# Tuning a minibinder against a leech RRM domain

The target is an RNA recognition motif (RRM) domain-containing protein from the leech Helobdella robusta, and the sequence here may cover just one domain of it.

Target sequence: EVDGRSIWVGNVDYGATLKGMNKHFEQCGLIKSTKILRDKYSGKPKGFAYIEFLDVVSIKLALKLNESLFCGRQIKVTAKRTNIHGLSTTDRKPRGRGIRSRG

Starting minibinder, 73 residues: SNPSPSDITFAEALDFLRRYSPRMRDTLDEIERAAAAGDRARARALLRALYARFGHKPAFRFVLRELIKLASQ

The two are predicted to dock like this:
């Protein structure tokens, strides 16, 4: 199950790179893909990313990196919810609107 | 306050290593037997030997550290 092997990473600094994200999380296991989400109209980062691992156990290790420092910010790490129940994704508006890092 | 489902268990960490490093399998089996026998010092020594040999690989370093921590409880 692809969605069962992914995490969300929130509070991601706009300067974060795919290479930096991968380096931070590869200690949790083999990474299949990393996606930093951007607004499709403005191109600006949304402040979060998805990382998919090859193994579901890597999720448990990645959750231990919740609130770790990455690019000068304490990131949020949670397990990505599976789309089996996920009718809540009717819109592309992520919860990142509540991040106070823009101050 | 309670252990969460997100906490990795000793068994899960061993199974993870078995899936991604067949070369560790014999040592992991011995570690599991030592732990089941209550010989945590032996389990820990074998885990440290795995760490010395395989800890250069990022994918194994963190889980081996977690195993050593769990074997010390």
């Amino acid at each position: 199950e692809v969605d069962g092997r992914s995490i969300w990473v929130g509070n991601v600094d706009y300067g974060a790179t795919l290479k930096g994200m991968n380096k931070h999380f590869e200690q949790c296991g083999l990474i299949k893909s990393t996606k930093i989400l951007r607004d499709k109209y403005s191109g600006k980062p949304k402040g979060f990313a998805y990382i998919e691992f090859l193994d579901v156990v890597s999720i448990k290790l990645a959750l231990k990196l919740n609130e770790s420092l990455f690019c000068g910010r304490q990131i949020k790490v949670t397990a990505k919810r599976t789309n089996i129940h996920g009718l809540s994704t009717t819109d592309r508006k992520p919860r990142g609107r509540g991040i106070r890092s823009r101050g | 306050s309670n252990p969460s489902p997100s906490d990795i268990t000793f068994a899960e960490a061993l199974d993870f290593l078995r899936r991604y490093s067949p070369r560790m399998r014999d040592t992991l089996d011995e570690i599991e037997r030592a732990a089941a026998a209550g010989d945590r010092a032996r389990a820990r020594a074998l885990l440290r030997a795995l760490y010395a040999r395989f800890g250069h690989k990022p994918a194994f370093r963190f889980v081996l550290r977690e195993l050593i921590k769990l074997a010390s409880q």

The site spans two target helices, one bearing E26, Q27 and C28, the other V57, S58, K60, L61, K64 and L65, plus loop residues G29, L30, L54 and D55. The binder meets it with its N-terminal loop, helix 1 and helix 4.

Every structure and binding effect described here comes from computation, not experiment. Each mutant adds one edit to the best design so far and is compared with it.

## The N-terminal loop and helix 1

What does I8K do to the binder's loop, where I8 rests against target V57, K60 and L61?

Prediction: The modelled interaction gets much weaker, with no reliable binding pose. Lysine probably fails here because it brings a positive charge to a greasy patch beside target K60.

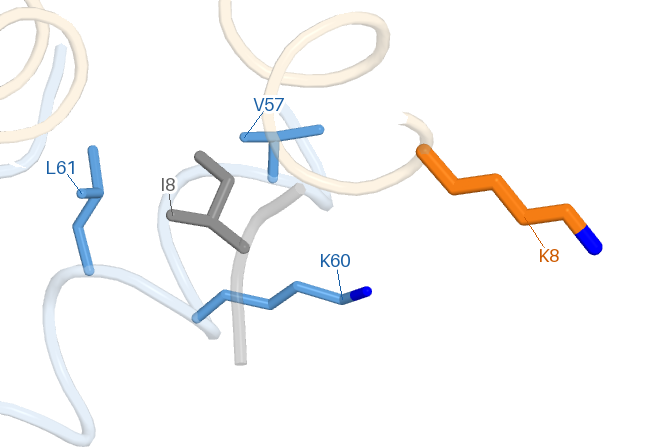
I8K overlaid on the earlier pose near V57, K60 and L61, with the old side chain gray, the new one orange and target residues blue. Each close-up shows one of several predicted models, with close polar atoms joined by dashes; only those that persist from model to model count as bonds in the text.

Binder Y20, in helix 1, leans on target D55 and hydrogen bonds to it. What happens with Y20H?

Prediction: The mutant is predicted to bind about as well, so Y20 stays. Histidine keeps the packing but loses the hydrogen bond, while binder F16 picks up target L61. The bond may be dispensable, or the new contact may offset it.

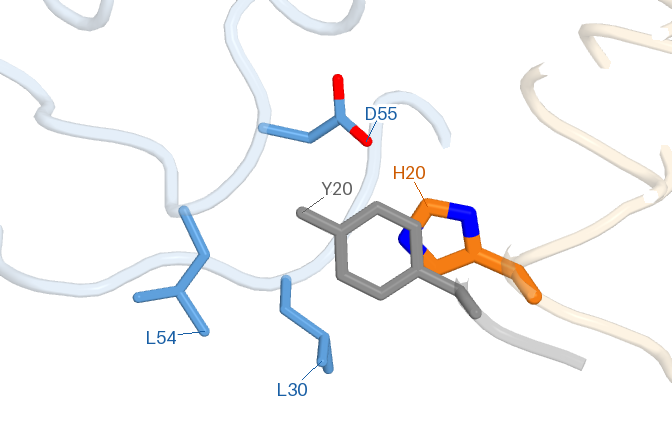
Y20H with target L30, L54 and D55.

How does P5K affect the loop, where binder P5 makes a backbone hydrogen bond to target K60?

Prediction: There is no real predicted gain or loss, and P5 is kept. The lysine only grazes K60, suggesting that the bond contributes little.

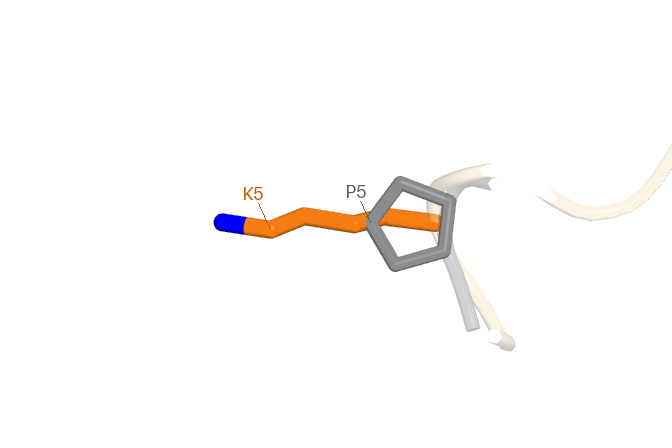
P5K, with no target residue near enough to draw.

## Helix 4 and the target's lysines

Binder F62, in helix 4, sits against target Q27, C28, L61 and K64. What comes of F62M?

Prediction: The modelled interface improves greatly, making this the best design so far. Methionine gives up C28, keeps the other contacts and adds a backbone-to-backbone hydrogen bond with Q27. Binder D7 also gains a salt bridge to K64. A flexible hydrophobic chain may let the helix settle more snugly than a rigid ring does.

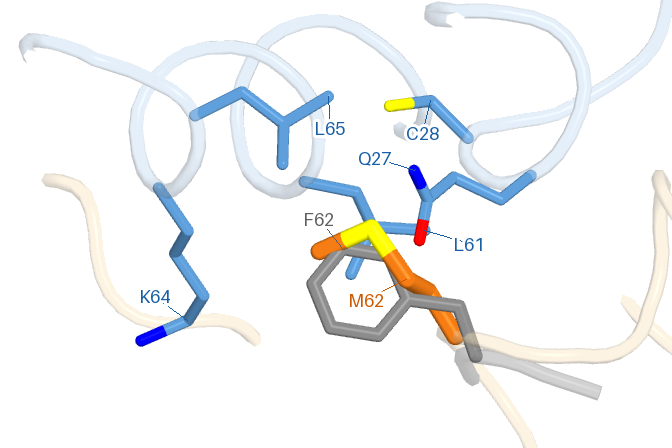
F62M with target Q27, C28, L61, K64 and L65.

One turn along, binder E66 lies against target K64 and forms a salt bridge with it. What does E66K do?

Prediction: The predicted loss is large, and no dependable pose emerges. Reversing the charge likely turns attraction to K64 into repulsion.

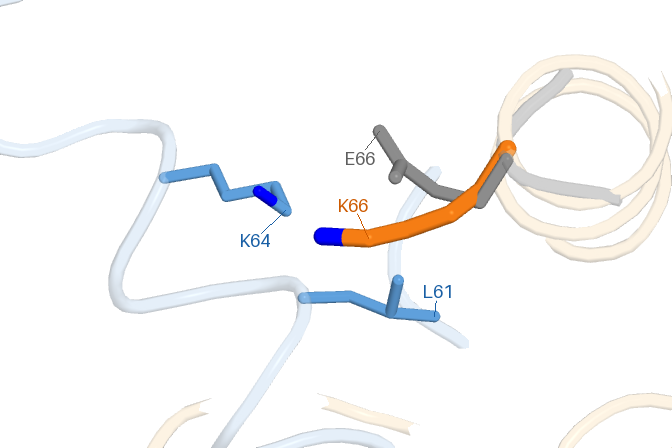
E66K overlaid on the earlier pose beside target L61 and K64.

In helix 1, binder E12 forms a salt bridge with target K60. How does E12D fare?

Prediction: This edit is predicted to diminish binding sharply, leaving the pose uncertain. Aspartate retains the charge but is one carbon shorter, so reach may matter as much as charge.

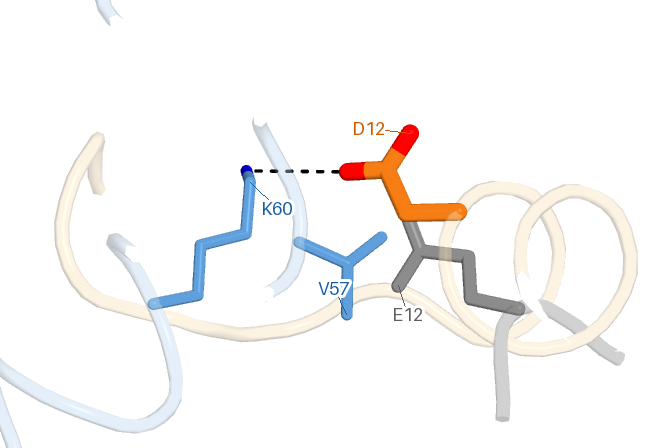
E12D with target V57 and K60.

What about E66W, which puts a large aromatic ring in place of the binder glutamate paired with target K64?

Prediction: The modelled interaction gets weaker. Tryptophan still touches K64 but cannot form the salt bridge, and packing alone apparently falls short.

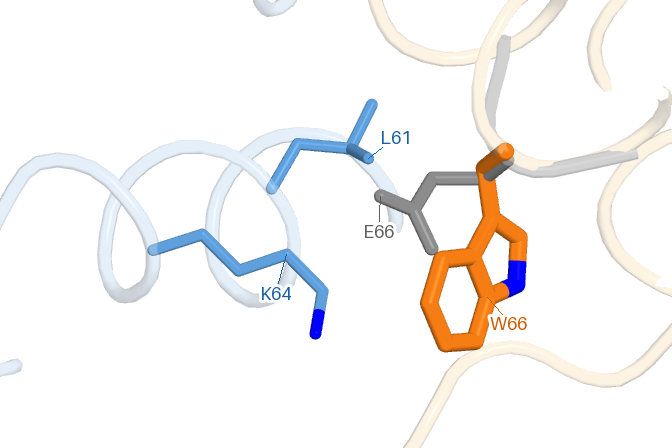
E66W with target L61 and K64.

And E66R, which replaces that same partner of target K64 with arginine?

Prediction: The mutant is predicted to bind far worse, with no trustworthy pose. Both positive residues do worse than neutral tryptophan, which points to repulsion from K64. E66 stays.

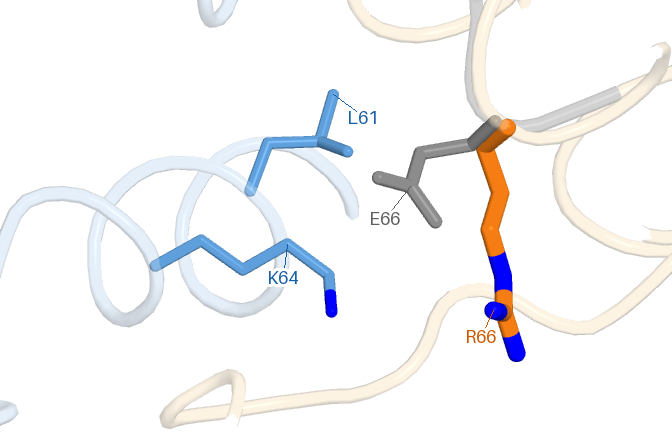
E66R overlaid on the earlier pose beside target L61 and K64.

## Around the rim of the site

Binder A59, early in helix 4, touches target G29 and L30. What does A59Q bring?

Prediction: The edit is predicted to boost binding, and it joins F62M in the best design so far. Glutamine touches the same two residues. Its longer side chain may cover this loop more fully, though the contacts alone do not explain the gain.

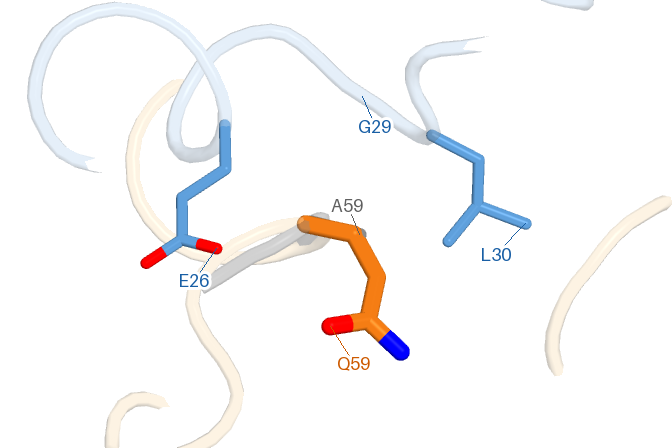
A59Q with target E26, G29 and L30.

In the binder's loop, S6 just brushes target K60. What changes with S6N?

Prediction: The modelled interaction stays about level, and the edit is not kept. Asparagine reaches target L63, while binder E66 loses its salt bridge to K64. These changes may cancel, or that bridge may matter less than having a negative charge nearby.

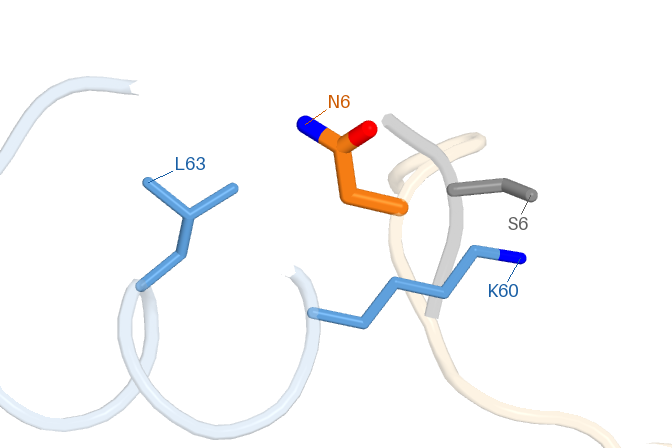
S6N with target K60 and L63.

Binder V63, in helix 4, makes only glancing contact with target L61. What is the effect of V63I?

Prediction: The modelled interface deteriorates, even though isoleucine now packs against L61. The contacts offer no clear cause, but the extra carbon could crowd its neighbors.

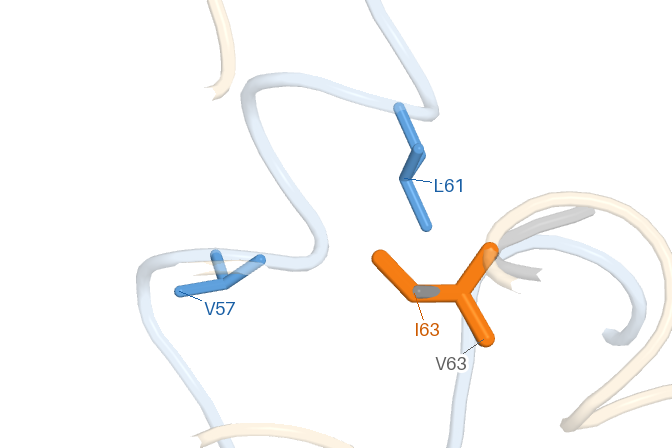
V63I with target V57 and L61.

Binder D7, in the loop, has a salt bridge to target K64. Where does D7H lead?

Prediction: The result is a predicted loss. Histidine drops the bridge and merely skims K60, suggesting that K64 is best met by an acid from the loop as well as from helix 4.

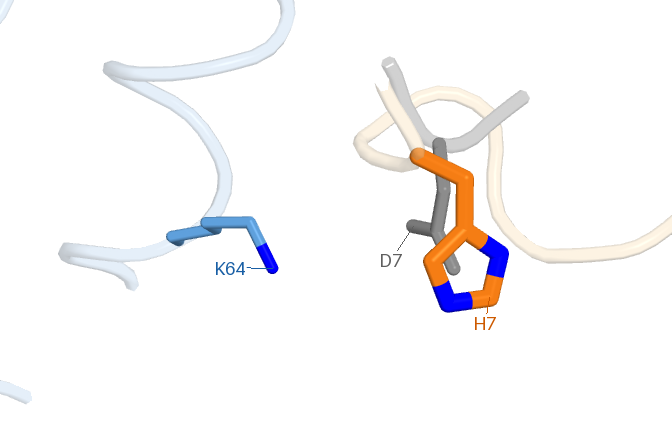
D7H with target K64.

## Facing the two target helices

Binder M62 now nestles among target Q27, L61, K64 and L65, with its backbone bonded to Q27. How does M62E play out?

Prediction: The modelled interaction gets far weaker, and the binder has no convincing placement. Although K64 is close, burying a carboxylate against two leucines is probably too costly.

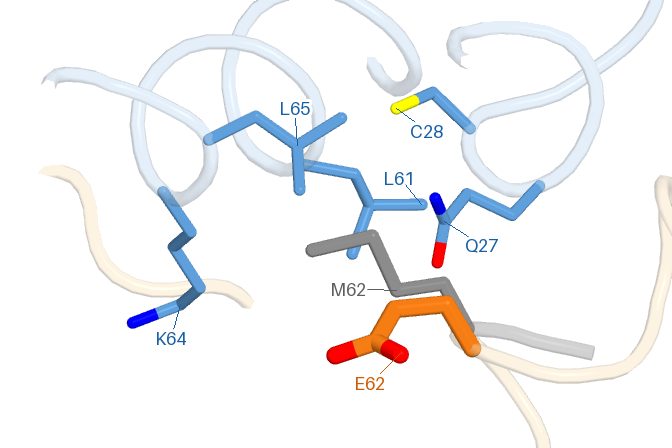
M62E with target Q27, C28, L61, K64 and L65.

Next door, binder R61 hardly contacts target Q27. What does R61S do?

Prediction: Predicted binding is essentially unchanged, so R61 remains. Serine is just as marginal a partner for Q27, and this side chain seems to contribute little.

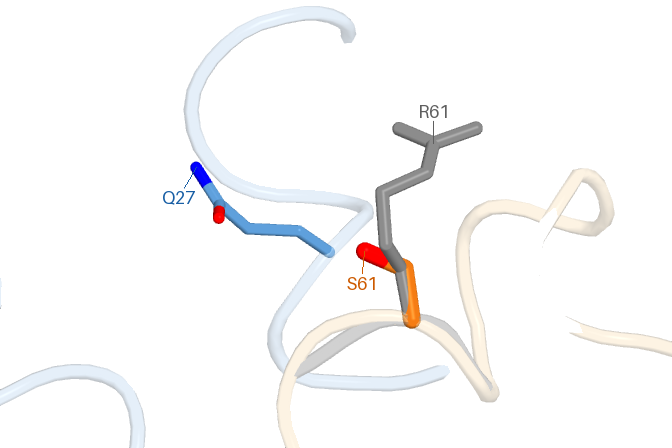
R61S with target Q27.

What follows from E12I, which swaps the binder's salt bridge partner for target K60 for a branched hydrophobic residue?

Prediction: The modelled interface deteriorates badly. The bridge is gone, and I12 packs on target V57 while binder I8 loses that contact. Together with E12D, this suggests that the position needs both glutamate's charge and its length.

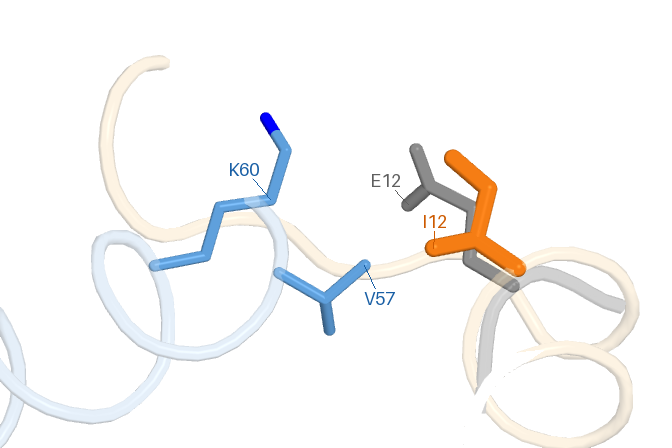
E12I with target V57 and K60.

How does S6Q compare, lengthening the binder serine that sits at the fringe of target K60?

Prediction: The mutant is predicted to bind about the same, and S6 is retained. Like asparagine, glutamine reaches target L63 with no net benefit, so this position appears tolerant of neutral polar residues.

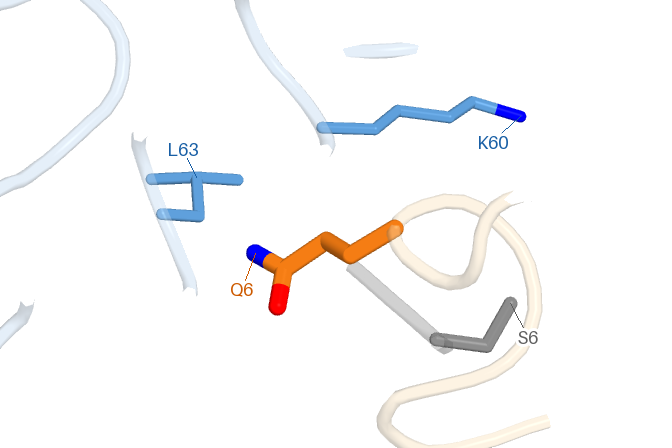
S6Q with target K60 and L63.

## The interface as a whole

The best design overall carries F62M and A59Q. It is predicted to bind far better than the start, and its modelled interface is a confident one.

Final sequence: SNPSPSDITFAEALDFLRRYSPRMRDTLDEIERAAAAGDRARARALLRALYARFGHKPQFRMVLRELIKLASQ

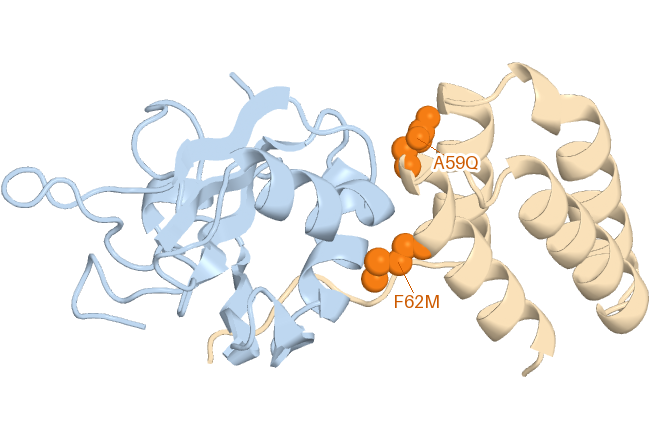
The final complex, with the target pale blue, the binder pale orange and the changed side chains as orange spheres.

The predictions favor a hydrophobic center flanked by acids. Binder I8 covers target V57, K60 and L61, and M62 fits against Q27, L61, K64 and L65, where methionine outperforms phenylalanine. Target K60 is best met by glutamate at binder position 12, and K64 by D7 and E66. At position 59, glutamine is preferred to alanine against the target's G29 and L30.

Binder F16, R19 and Y20 surround target D55 and P58 touches E26, but of these only Y20 is varied, and it tolerates histidine. Binder positions 5, 6 and 61 also accept the edits tried.

The modelled results argue against lysine at binder position 8, glutamate at 62, positive charge at 66, shortening or removing the acid at 12, losing the acid at 7, and enlarging V63 to isoleucine.